Side-chain requirements of a nanobody designed against a bacterial glutaredoxin

The site on this bacterial glutaredoxin posed a problem of mixed chemistry. Leucine, methionine and proline offered nonpolar helical surface, but charged side chains and loop backbone lay close by, so a binder had to cover the former without leaving the latter short of polar partners.

The target sequence was: MSGITIYTKKHCSYCVQAKVLLQSKEYLFHEISLEAHPELLLEVMERSGQRTVPQIFVGNQSVGGFTELFQKISNGEFDALIQPST

The starting design, a nanobody of 122 residues, was: QVQLVETGGGLVQPGGSLRLSCTASGFTVGSYTMYWVRQAPGKGLEWLSGIEAGDGDTSYARSVKGRFTISRDNAKNTLYLQMNSLQPDDTAVYFCVKWGYNPEKGNERLYWGQGTQVTVSS

Here is the predicted structure of the unmutated complex.
């Protein structure tokens, strides 16, 4: 099962909503604060192609922000990312 | 409307010093985490320094630690970067950057100034 990472900052409503959504589905995830780790800022933005938070990854694959996470969970694509079919 | 305007760039000799200013409008500098970022000719973006909202905790990239100092003046609504011991490889466009709410998408995004050129000629 590929690991979920979320990049966040303080005072970010969509960061909170993304974490609540992941928790409500009982997904385990690792949170990295870009304020605590500002050296990762530009790398995360290059990997996602976005200059926003939250940013969610499954392994090395960018999911996007809250809107993309919500859509992929709703349409079943997120589970396919985490649990690749045999 | 958020605006960030960088000034203070220019031509300087190796070993010299410059102070960059980022004058903000549309927000209060001390209320947001802000960064300095640069882009050297033909290279990618490089994060240099940050100052956190509120208490103003500062951070620096290894390449500039001890030479550059980030600060702010809330009364003038201005962010600063004091650059000492400049070398030719510090030649770049320097950008002021802030986190902020993105009303179009409801997420947090980075806002960027236009940049100011620093040239260190040997």
């Amino acid at each position: 099962m590929s690991g979920i990472t979320i990049y966040t900052k303080k005072h970010c409503s969509y960061c909170v909503q993304a974490k609540v959504l992941l928790q409500s589905k009982e997904y385990l995830f690792h949170e990295i604060s870009l304020e605590a780790h500002p050296e990762l800022l530009l790398e995360v933005m290059e990997r996602s192609g976005q200059r926003t938070v939250p940013q969610i990854f499954v392994g090395n694959q960018s999911v996007g922000g809250f809107t993309e996470l919500f859509q992929k969970i709703s349409n079943g694509e997120f589970d396919a990312l985490i649990q690749p079919s045999t | 409307q958020v605006q960030l305007v960088e000034t203070g760039g220019g031509l300087v000799q190796p070993g010299g010093s410059l102070r960059l200013s980022c004058t903000a409008s549309g927000f209060t500098v001390g209320s947001y985490t802000m960064y300095w970022v640069r882009q050297a000719p033909g290279k990618g973006l490089e994060w240099l320094s940050g100052i956190e909202a509120g208490d103003g905790d500062t951070s620096y990239a290894r390449s500039v630690k001890g030479r550059f100092t980030i600060s702010r003046d809330n009364a003038k609504n201005t962010l600063y970067l004091q650059m000492n011991s400049l070398q030719p490889d510090d030649t770049a466009v320097y950008f002021c950057v802030k986190w902020g709410y993105n009303p179009e998408k409801g997420n947090e995004r980075l806002y960027w100034g236009q940049g100011t050129q620093v040239t260190v000629s040997s």

All structures and binding effects described here, however plausible, were computed rather than measured. Residues are numbered sequentially along each chain, not by an antibody scheme.

Initially, Trp99 in the binder's CDR3 lay against target Lys9, Leu34, Leu41, Met45, Thr52 and Val53. From the same loop, Glu108 formed a salt bridge with target Lys9, while the backbones of Glu108 and Leu110 hydrogen-bonded to those of target Val53 and Arg51, respectively. In CDR1, Thr33 hydrogen-bonded to target Glu35, and Tyr35 met target Leu41. Each trial was made from, and compared with, the best design so far, termed the working design.

The first trial put valine in place of Asn107 and tyrosine in place of Arg109, which presumably made the binder far inferior to the working design. Of these CDR3 residues, the asparagine had rested on target Thr52 and the arginine had grazed target Arg51 and Thr52. The variant could not be placed reliably on the target, leaving the cause unresolved.

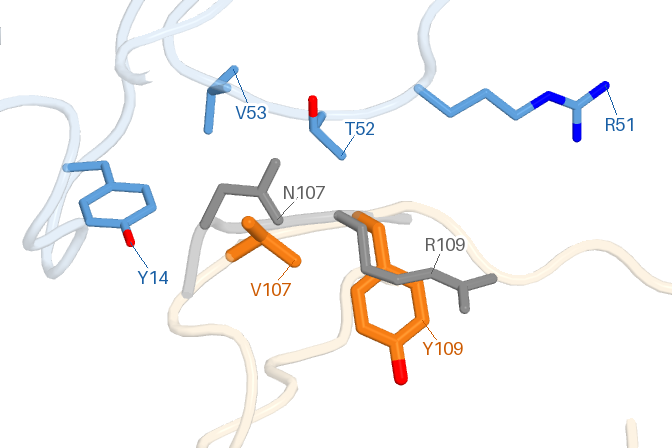
Valine in place of Asn107 and tyrosine in place of Arg109, with old side chains gray, new ones orange, and target Tyr14, Arg51, Thr52 and Val53 blue. Only one of the repeated predictions is pictured each time, with dashes for its possible hydrogen bonds; the text goes by what most predictions agree on, which may be fewer bonds.

Leucine in place of Glu52, glutamate in place of Asp57 and threonine in place of Lys105 made the predicted interaction much stronger. In CDR2, Glu52 had only brushed target Glu35, whereas leucine packed against it. Binder Thr33 also gained packing there, and binder Tyr35 gained a hydrogen bond to the backbone of target Leu34. Position 57 in CDR2 still made no lasting contact, and position 105 in CDR3 still only skimmed target Tyr14. Relief of repulsion between two carboxylates was a plausible explanation, although no mutation was tested alone. All three were carried forward.

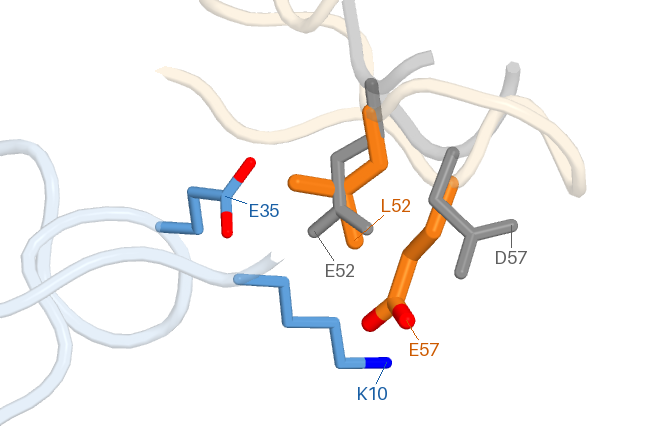
Leucine in place of Glu52 and glutamate in place of Asp57, with target Lys10 and Glu35.

According to the model, threonine in place of Ser59 with arginine in place of Gly106 probably raised affinity. In CDR2, the threonine turned a marginal contact with target Pro38 into packing. In CDR3, where glycine had scarcely reached target Tyr14, arginine lay against it and formed a hydrogen bond. A long side chain ending in a guanidinium group could suit both the ring and the hydroxyl of tyrosine. Both mutations entered the working design.

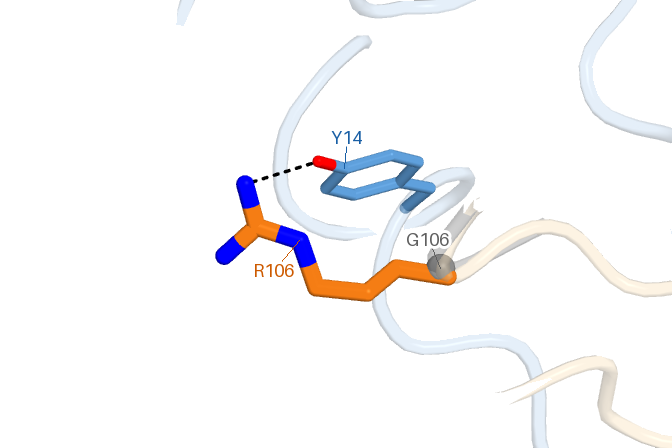
Arginine in place of Gly106, with target Tyr14.

Serine in place of Thr59, a reversion, together with glutamate in place of Arg109, was judged a gain for predicted binding. The serine largely gave up the contact with target Pro38, while Glu109 settled against target Thr52, which arginine had only grazed. An acidic residue may have been better suited to the neighbourhood of target Arg51, although no salt bridge appeared. Both mutations were retained.

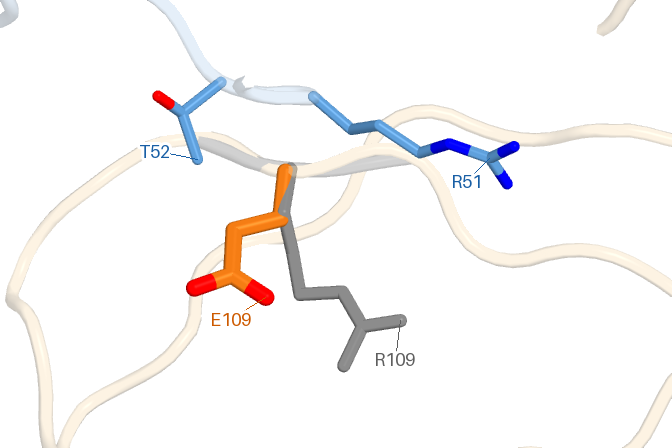
Glutamate in place of Arg109, with target Arg51 and Thr52.

Alanine in place of Ser59 and aspartate in place of Glu109 likely gave a far poorer binder. Position 59 remained at the margin of target Pro38, and position 109 still met target Thr52, so the contacts did not explain the decline. Preserving the negative charge was evidently not sufficient in this pairing.

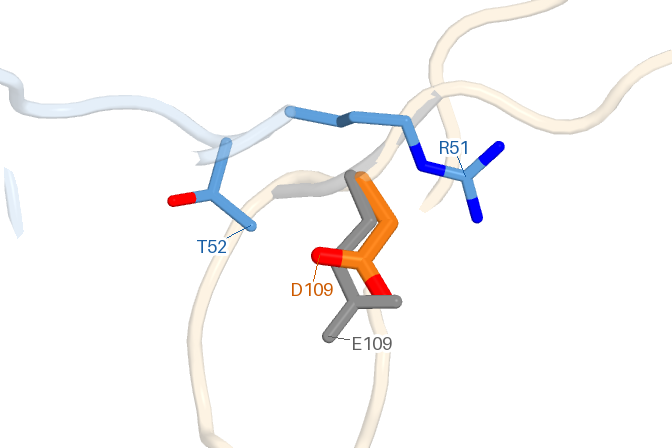
Aspartate in place of Glu109, with target Arg51 and Thr52.

The next trial combined valine in place of Tyr35, glutamate in place of Trp99 and isoleucine in place of Asn107, and its expected binding was far inferior. No dependable complex emerged. Valine lacked the hydroxyl with which tyrosine could bond to the target backbone, and glutamate put a charge where tryptophan had covered target Leu34, Leu41 and Val53. Either could have been costly, as could replacing the asparagine beside target Thr52.

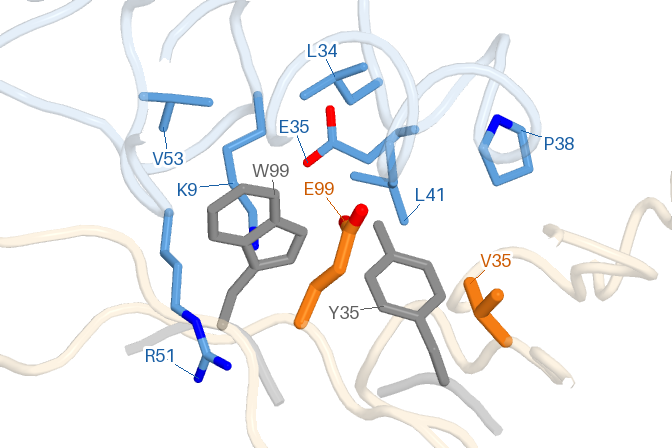
Glutamate in place of Trp99 and valine in place of Tyr35, with target residues including Lys9, Leu34, Leu41 and Val53.

Relative to the working design, phenylalanine in place of Ser59 and histidine in place of Arg106 weakened the modelled interaction. The phenylalanine packed against target Pro38, and histidine kept contact with target Tyr14. However, binder Tyr35 lost its hydrogen bond to target Leu34, and framework Leu45 parted from target Leu42, suggesting that the new packing came with a poorer fit elsewhere.

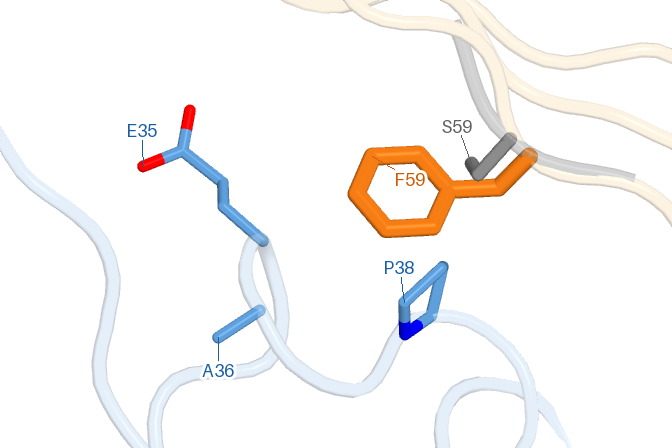
Phenylalanine in place of Ser59, with target Glu35, Ala36 and Pro38.

Leucine in place of Thr33 with threonine in place of Ser59 sharply lowered the computed affinity. Leucine still touched target Glu35 but had no hydroxyl to bond with it, and this time Thr59 hardly reached target Pro38. Binder Tyr35 lost its hydrogen bond and binder Leu52 its contact with target Glu35. A new contact between framework Val37 and target Leu42 apparently could not offset these losses.

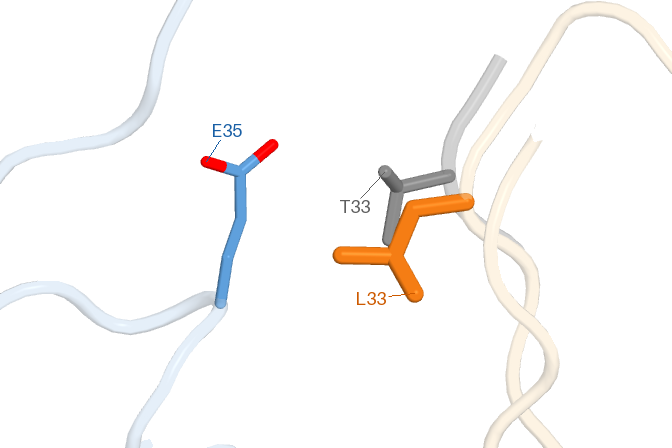
Leucine in place of Thr33, with target Glu35.

Arginine in place of Glu104, isoleucine in place of Asn107 and arginine in place of Glu109 amounted to a large loss for predicted binding. Position 104 in CDR3 had no stable contact before or after. Both other positions still met target Thr52, Ile107 added target Tyr14, and framework Val37 reached target Leu42. Yet binder Thr33 lost its packing and Tyr35 its hydrogen bond. The much more positive loop may have disturbed the seating of CDR1.

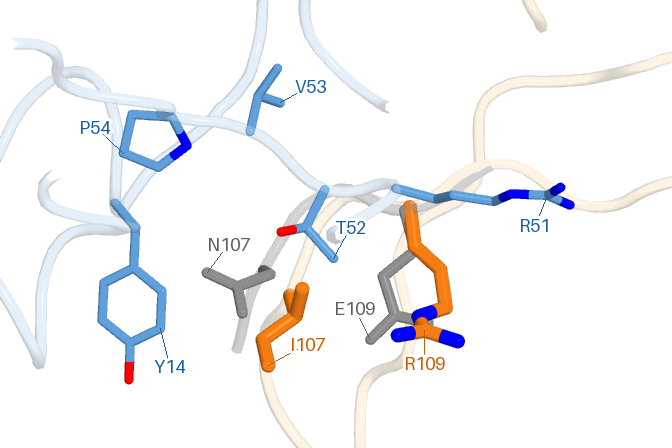
Isoleucine in place of Asn107 and arginine in place of Glu109, with target residues including Tyr14, Arg51 and Thr52.

With aspartate in place of Tyr35 and tyrosine in place of Trp99, the nanobody was predicted to be a much poorer binder. Its position on the target was uncertain. Position 99 stayed aromatic, but the smaller ring may have covered less of the nonpolar patch, and a short carboxylate was an unlikely substitute for the ring that had rested on target Leu41.

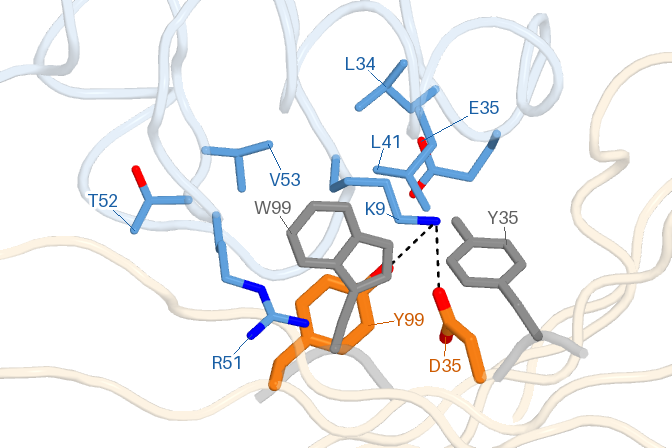
Tyrosine in place of Trp99 and aspartate in place of Tyr35, with target residues including Leu34, Glu35, Leu41 and Val53.

Glycine in place of Tyr35 and asparagine in place of Leu110 left the design far inferior in modelled binding. No trustworthy arrangement was obtained. Both original side chains had covered target Leu41, and the leucine also target Met45, so deleting one and making the other polar probably removed much of the hydrophobic contact with that helix.

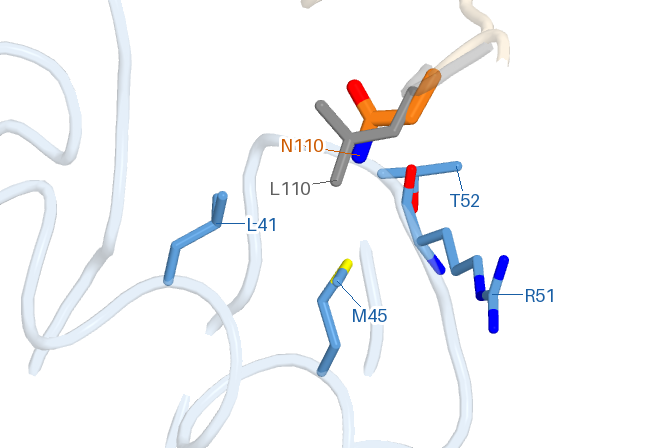
Asparagine in place of Leu110, with the variant laid onto the earlier design's pose beside target Leu41, Met45, Arg51 and Thr52.

Glutamine in place of Trp99, tryptophan in place of Thr105 and asparagine in place of Glu108 made the predicted interaction far weaker. The complex was too uncertain to interpret. The mutations removed the broadly packed indole and the charge paired with target Lys9, while adding bulk near target Tyr14, and their effects could not be separated.

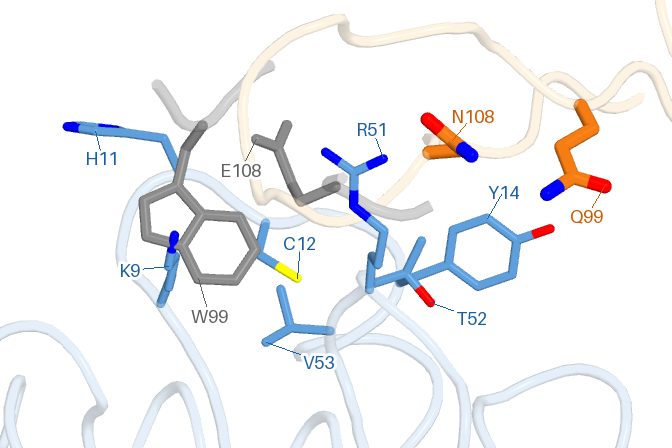
Asparagine in place of Glu108 and glutamine in place of Trp99, with target residues including Lys9, Cys12, Thr52 and Val53.

In the model, leucine in place of Thr33 with serine in place of Glu109 probably reduced affinity greatly. No binding geometry was established with confidence. Leucine again removed the hydroxyl available to target Glu35, and serine may have been too short to reproduce the glutamate's contact with target Thr52.

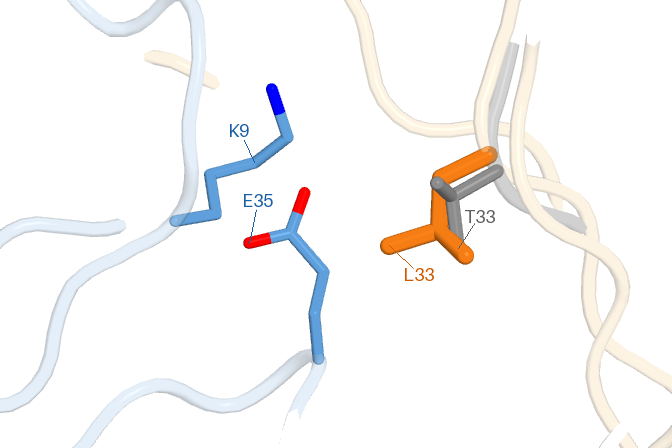
Leucine in place of Thr33, with target Lys9 and Glu35.

Leucine in place of Arg106 and tryptophan in place of Asn107 were judged a major setback for predicted binding. Leucine maintained packing with target Tyr14, and tryptophan touched that residue as well as target Thr52. The contacts therefore offered no explanation, although this stretch of CDR3 may have been better served by polar side chains.

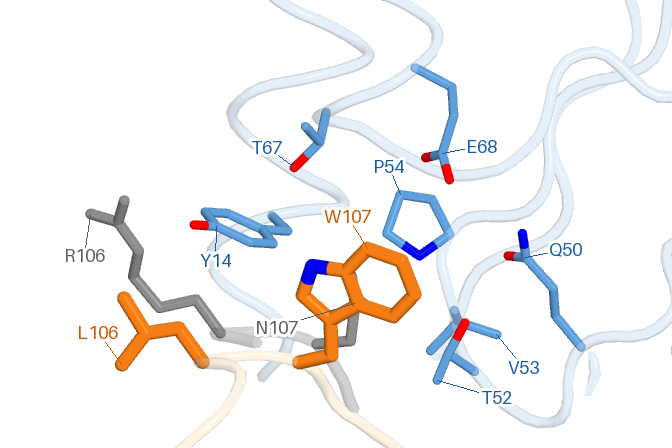
Tryptophan in place of Asn107 and leucine in place of Arg106, with target residues including Tyr14, Thr52 and Pro54.

Threonine in place of Leu52 and tryptophan in place of Glu109 were expected to yield a far poorer binder. The variant had no well-defined placement. Threonine offered less surface than leucine to target Glu35, and a bulky, uncharged indole may have fitted poorly beside target Thr52.

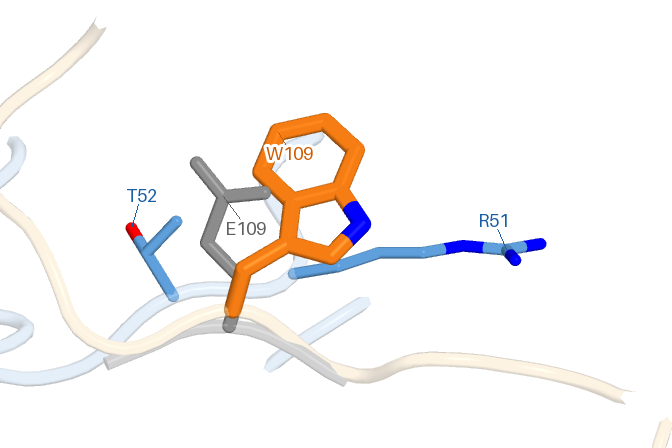
Tryptophan in place of Glu109, with target Arg51 and Thr52.

Isoleucine in place of Thr33 and aspartate in place of Glu108 made predicted binding far inferior to that of the working design. Again no reliable complex resulted. Isoleucine kept threonine's branching without its hydroxyl, while aspartate kept the charge but may have lacked the reach with which glutamate had engaged target Lys9, Cys12 and Val53.

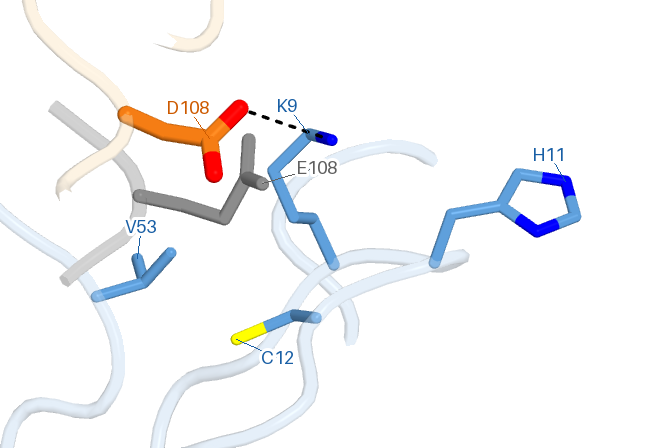
Aspartate in place of Glu108, with target Lys9, His11, Cys12 and Val53.

The best design overall came from the fourth trial and differed from the start by Leu52, Glu57, Thr105, Arg106 and Glu109. It was predicted to bind far better than the starting design, through a confidently modelled interface.

Its sequence was: QVQLVETGGGLVQPGGSLRLSCTASGFTVGSYTMYWVRQAPGKGLEWLSGILAGDGETSYARSVKGRFTISRDNAKNTLYLQMNSLQPDDTAVYFCVKWGYNPETRNEELYWGQGTQVTVSS

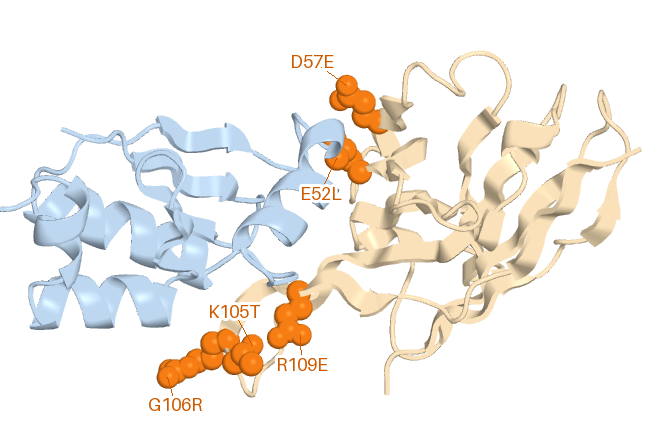
The whole final complex, with the target pale blue, the binder pale orange and the side chains that differ from the start as orange spheres.

Taken together, the predictions favored a hydrophobic core of binder Tyr35, Trp99 and Leu110 around target Leu41, flanked by framework Leu45 and Trp47 on the same helix and Trp112 on target Arg51. They also favored well-placed polar partners: a hydroxyl at binder position 33 for target Glu35, tyrosine at 35 for the backbone of target Leu34, glutamate at 108 for target Lys9, and CDR3 backbone paired with target Arg51 and Val53. At the binder's periphery, the preferred combination was leucine at 52, a small serine at 59, arginine at 106 against target Tyr14 (though its hydrogen bond did not persist), asparagine at 107 and glutamate at 109.

The predictions disfavored smaller or more polar core residues, nonpolar replacements for binder Thr33, shortened CDR3 glutamates and hydrophobic side chains at position 107, even where these added contacts. Because every trial combined mutations, these preferences remained inferences about individual positions.